The target is glutaredoxin.

Target sequence: MSSTQPEIIIYATKTCPFCTMAKSLLDGKGLTYDVIDVGTDRSMWQELQEKTGRNTVPQVFVGEQHIGGFDDLSAADRSGELDQILAK

Starting minibinder sequence: SPEDEERKRLIAKIKATLREIGLDNPVIINLIESGKFPAATLREIYYGLKRILKKFKKLAAQQ

A model of the two together, with the target as the first chain:
């Protein structure tokens, strides 16, 4: 029902300032997203490392595409690449 | 208080850096000004934003 948006997932912790900033960037664009809290569950950290090769948060996915952390998200937004990915 | 003065200084630096990056929209500015972050957290945010700005001024790094 209604317009479709690709699924957006953020791997995050509760006390991560850049996670909060990533959420704020998406909120400002009117996007919805799901948060996977890795702060209390080491198996979710291992999953993140296996999927991305990264041991930092935030990590943002749009559909199956790994965007990266906050710096990658902000760069993709500034360049217009994020909008292109969302339009796919 | 000394922490309050440092927070004010860091907020100003963060806002200036956000403007240089192009992320100074009202939602992010309101978050930074919200009072929810202690000075230590604002320092982490500021240094992270400086790194992002440096990355934007150079060719994208392979990572």
């Amino acid at each position: 029902m209604s317009s479709t948006q690709p699924e957006i997932i953020i791997y995050a912790t509760k006390t991560c300032p850049f996670c909060t900033m990533a959420k704020s960037l998406l909120d400002g664009k009117g996007l919805t997203y799901d948060v996977i809290d890795v702060g209390t569950d080491r198996s979710m950290w291992q999953e993140l490392q296996e999927k991305t090769g990264r041991n930092t948060v935030p990590q943002v996915f749009v559909g199956e595409q790994h965007i990266g952390g906050f710096d990658d998200l902000s760069a993709a937004d500034r360049s217009g690449e994020l909008d292109q990915i969302l339009a796919k | 208080s000394p922490e309050d003065e440092e927070r004010k200084r860091l907020i100003a630096k963060i806002k200036a850096t956000l403007r240089e990056i192009g992320l100074d929209n009202p939602v992010i500015i309101n978050l930074i000004e919200s009072g929810k972050f202690p000075a230590a957290t604002l320092r982490e945010i500021y240094y992270g934003l400086k790194r992002i700005l440096k990355k934007f001024k150079k060719l994208a790094a392979q990572q």

Every structure and every change in binding described here is a computed prediction, not a measurement.

## Mutant 1: A16E

The A16E variant is predicted to bind the target worse, probably. Binder position 16 lies in helix 1. Neither version docks convincingly, so contacts cannot explain the drop. The starting design remains the parent.

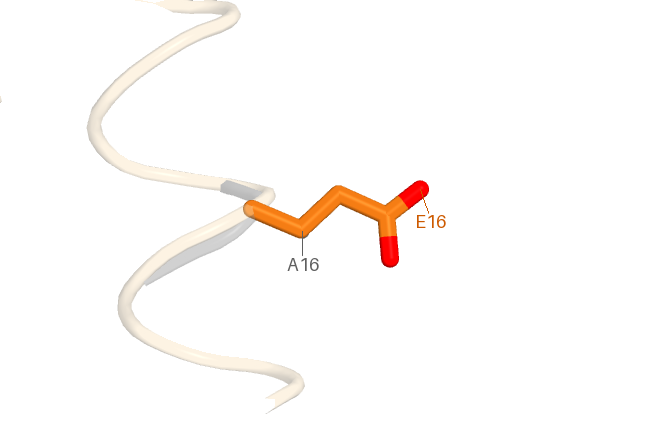
A16E, with the old binder laid onto the new pose, old side chain gray and new orange; target residues, blue in close-ups, are too distant to appear. In every panel, a dashed line is a polar contact in that particular model; the discussion ignores those that don't recur across predictions.

## Mutant 2: I28L

Honestly, the I28L mutant looks like an improvement in predicted binding. A defined complex emerges, with binder Leu28 in helix 2 resting against target Met21 and Ser24. Moving the branch point away from the backbone may suit both the helix and this surface. This becomes the parent.

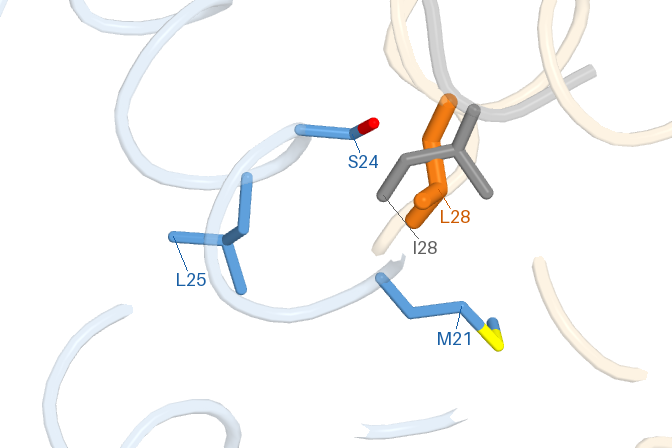
I28L beside target Met21, Ser24 and Leu25.

## Mutant 3: L18E, N25T, L28P, L31F

As modelled, this variant probably binds far less strongly. The parent's Leu28 and Leu31 cover target Thr20, Met21 and Ser24, while its Leu18 and Asn25 only graze the target. Reliable docking disappears. Proline may distort helix 2, but no edit is isolated.

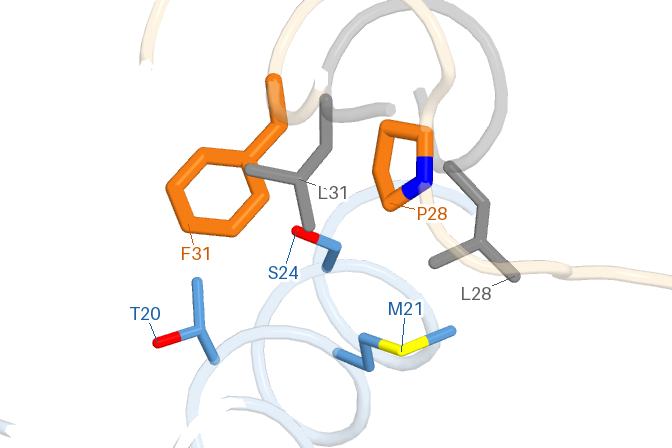
L31F and L28P laid onto the parent's pose, with target Thr20, Met21 and Ser24.

## Mutant 4: L31S

The L31S variant is computed to bind about equally, probably. Binder Leu31 leans on target Thr20 and Met21, whereas serine hydrogen-bonds to target Ser24. The polar contact may offset the lost packing. The parent keeps Leu31.

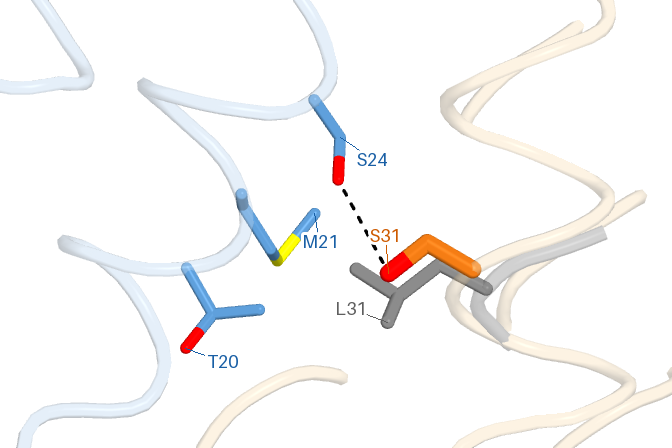
L31S beside target Thr20, Met21 and Ser24.

## Mutant 5: V27F

Honestly, the V27F mutant looks like a predicted step forward. In helix 2, binder Val27 touches target Ser24 and Gly28. Phenylalanine lies against target Asp27 and Gly28 and adds a backbone hydrogen bond to target Ser24. Glycine plausibly leaves an open patch for the ring to cover. V27F joins I28L in the parent.

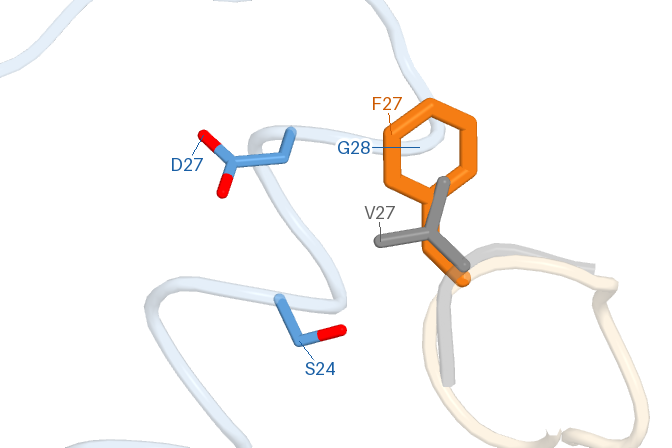
V27F beside target Ser24, Asp27 and Gly28.

## Mutant 6: L28F

The L28F variant probably binds much less strongly, by prediction. Binder Leu28 fits against target Met21 and Ser24, but with phenylalanine no dependable complex forms. The site seems to select for shape, and the ring may be too bulky.

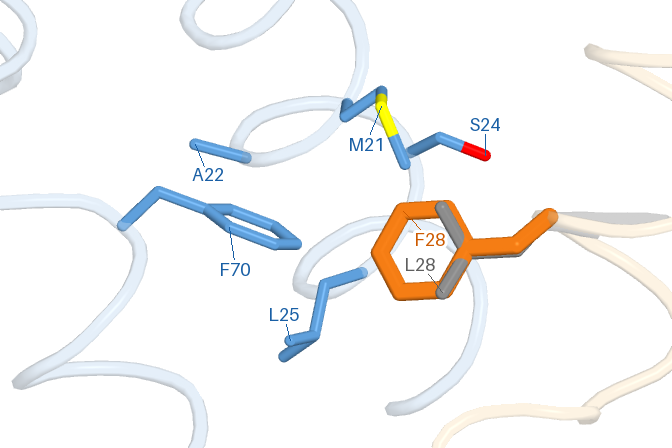
L28F laid onto the parent's pose, with target Met21, Ala22, Ser24, Leu25 and Phe70.

## Mutant 7: L28S, L31Y, E44K, I45K

This variant is expected to bind far worse. In the parent, Leu28 and Leu31 meet target Thr20, Met21 and Ser24, while binder Glu44 and Ile45 in helix 3 sit against target Pro17, the isoleucine also reaching Met21. Placement now becomes uncertain, plausibly through lost hydrophobic packing, though the edits cannot be separated.

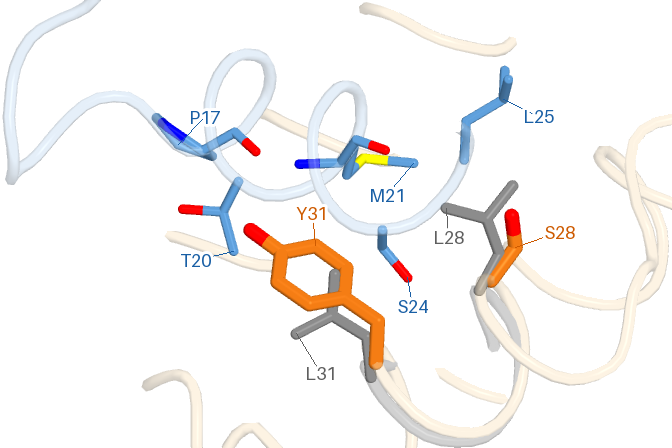
L31Y and L28S laid onto the parent's pose, with target Pro17, Thr20, Met21, Ser24 and Leu25.

## Mutant 8: E20D

Honestly, the E20D mutant looks like a large step backward in the model. Binder Glu20 in helix 1 just brushes target Arg78, and aspartate holds no lasting contact. Binder Phe56 also loses its packing against target Ser74. Aspartate is less suited to helices, so the damage may be indirect.

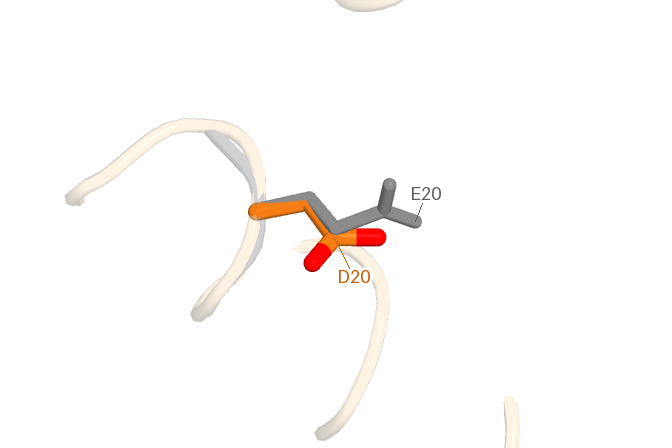
E20D, with the old binder laid onto the new pose and no target residue close enough to draw.

## Mutant 9: I45S

The I45S variant probably binds far more weakly, as computed. Binder Ile45 spans target Pro17 and Met21, and serine leaves the docking unresolved. A small polar side chain presumably cannot cover this nonpolar patch.

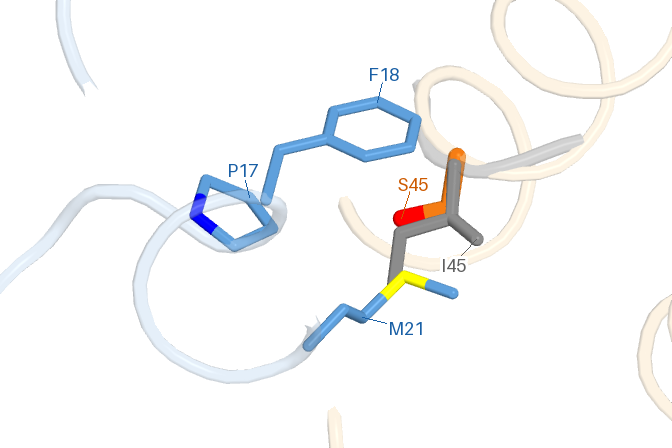
I45S laid onto the parent's pose, with target Pro17, Phe18 and Met21.

## Mutant 10: P26K

The P26K variant is predicted to bind much worse. Neither residue at binder position 26 keeps in touch with the target, so contacts do not explain this. Proline may help set the start of helix 2, positioning binder Phe27 and Leu28.

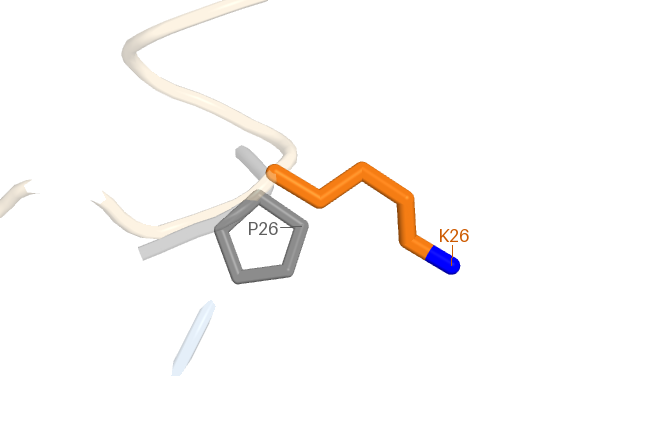
P26K, with no target residue close enough to draw.

## Mutant 11: K8R

Honestly, the K8R mutant looks like a wash in predicted binding. Binder position 8 in helix 1 stays positively charged and makes no lasting target contact either way. The parent keeps Lys8.

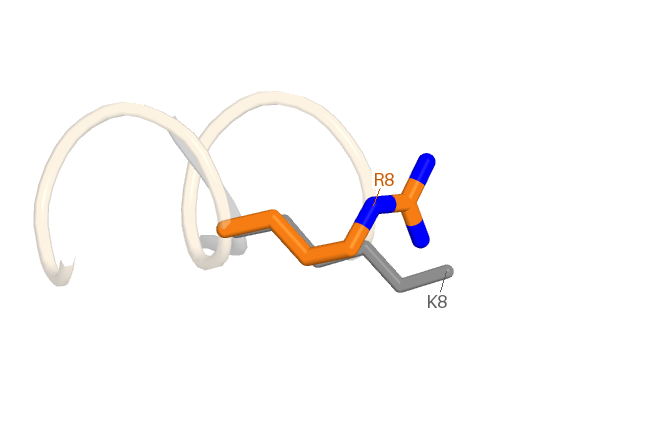
K8R, with no target residue near enough to show.

## Mutant 12: I21F, L23I, K36S, I52F

As modelled, this variant probably binds far less strongly. The parent's Ile21 makes a backbone hydrogen bond to target Arg78, its Leu23 and Ile52 together cover target Phe70, Asp71 and Ser74, and its Lys36 skims target Thr20. The mutant finds no trustworthy placement. Crowding around target Phe70 is possible, but no single edit can be blamed.

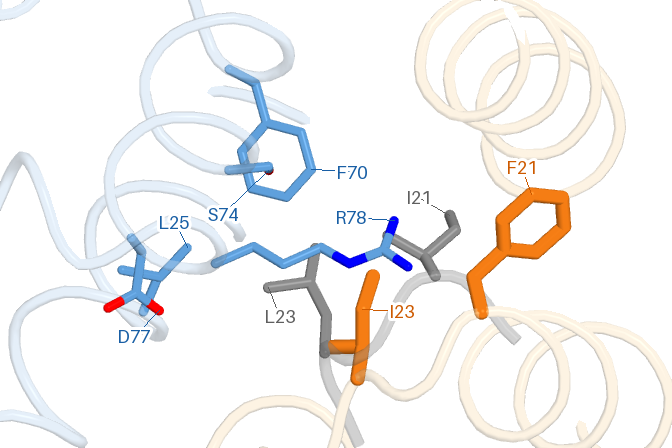
L23I and I21F laid onto the parent's pose, with target Leu25, Phe70, Ser74, Asp77 and Arg78.

## Mutant 13: K55E

The K55E variant is computed to bind far worse, probably. Binder Lys55 in helix 3 forms a salt bridge with target Asp71. Glutamate likely turns that attraction into repulsion, and the complex is no longer well defined.

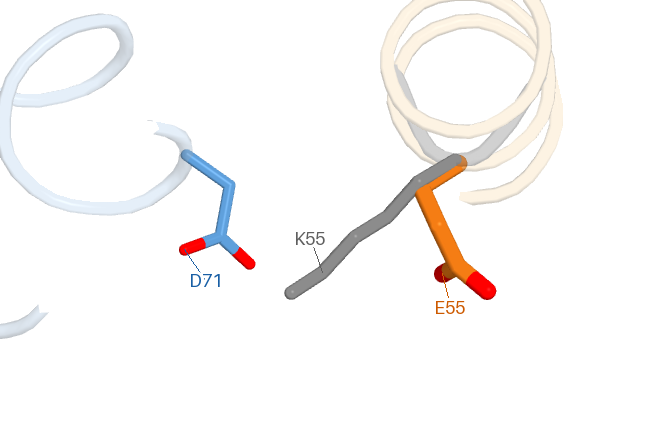
K55E laid onto the parent's pose, with target Asp71.

## Mutant 14: E44F

Honestly, the E44F mutant looks like a major predicted setback. Binder Glu44 rests against target Pro17, and phenylalanine yields no credible docking. The position may need a flexible, polar side chain more than extra hydrophobic bulk.

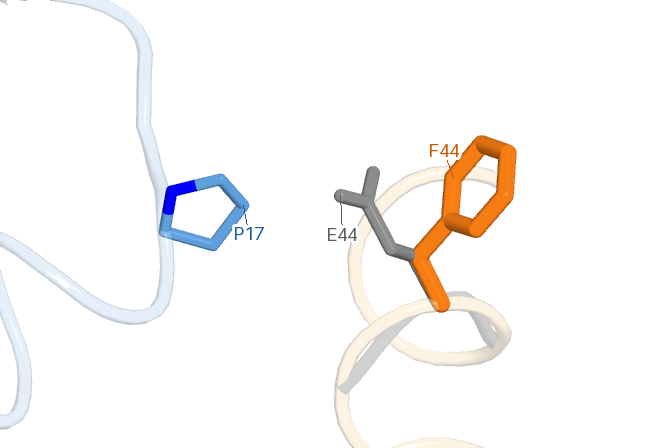
E44F laid onto the parent's pose, with target Pro17.

## Mutant 15: K13M, A16E, T41Q, F56D

This variant probably binds more strongly, by prediction. In helix 3, binder Gln41 keeps threonine's contact with target Pro17 and, being longer, reaches the backbone of target Thr15 with a hydrogen bond. Binder Asp56 trades phenylalanine's packing against target Ser74, Ala75 and Arg78 for a salt bridge with that arginine. Binder Ile21 and Leu23 also gain packing against target Arg78, as does binder Phe37 against target Pro17.

Binder positions 13 and 16 have no persistent contact before or after. The new polar contacts plausibly explain the gain, but none of the edits is isolated here, and A16E, unfavorable alone in the starting design, may simply ride along. All four pass into the parent.

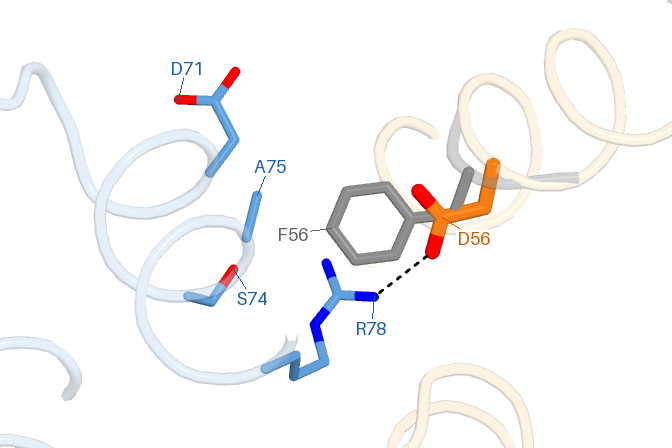
F56D beside target Asp71, Ser74, Ala75 and Arg78.

## Mutant 16: L23D

The L23D variant is expected to bind the target far worse. Binder Leu23, in the loop after helix 1, nestles against target Phe70, Ser74 and Arg78. With aspartate, the binder has no clear seat. Burying a charge beside the aromatic ring likely costs more than the nearby arginine repays.

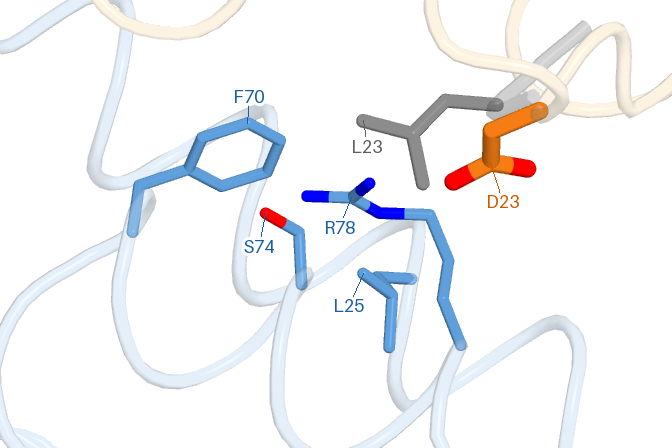
L23D laid onto the parent's pose, with target Leu25, Phe70, Ser74 and Arg78.

## The best design

Mutant 15 is best overall, carrying K13M, A16E, V27F, I28L, T41Q and F56D. Its interface is confidently modelled, and its predicted binding is far better than that of the starting design.

Final sequence: SPEDEERKRLIAMIKETLREIGLDNPFLINLIESGKFPAAQLREIYYGLKRILKKDKKLAAQQ

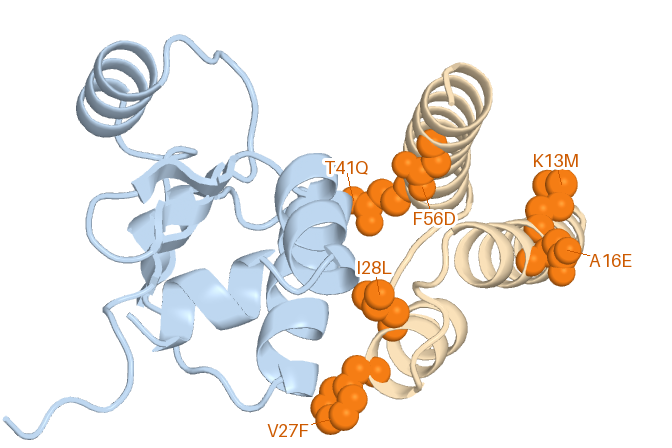
The whole final complex, target pale blue and binder pale orange, with side chains that differ from the start as orange spheres.

## What this target wants

The predictions favor closely fitted aliphatic side chains around target Pro17, Phe18 and Met21, supplied by binder Leu28, Ile45 and the untested Leu49. They also favor an aromatic ring at binder position 27 over target Gly28, while binder position 31 accepts leucine or serine. Binder Phe37, Gln41 and Glu44 surround target Pro17.

Around target Phe70, the favored design uses binder Leu23 and Ile52, and it meets target Arg78 with binder Ile21 and acidic Asp56. Support for binder Gln41 and Asp56 comes only from combined edits. Lysine is preferred to glutamate at binder position 55, although its salt bridge is not among the final contacts.

In the binder, the predictions argue against phenylalanine at 28 or 44, serine at 45 and aspartate at 23. They also favor keeping binder Glu20 and Pro26, which appear to matter despite having little or no contact with the target.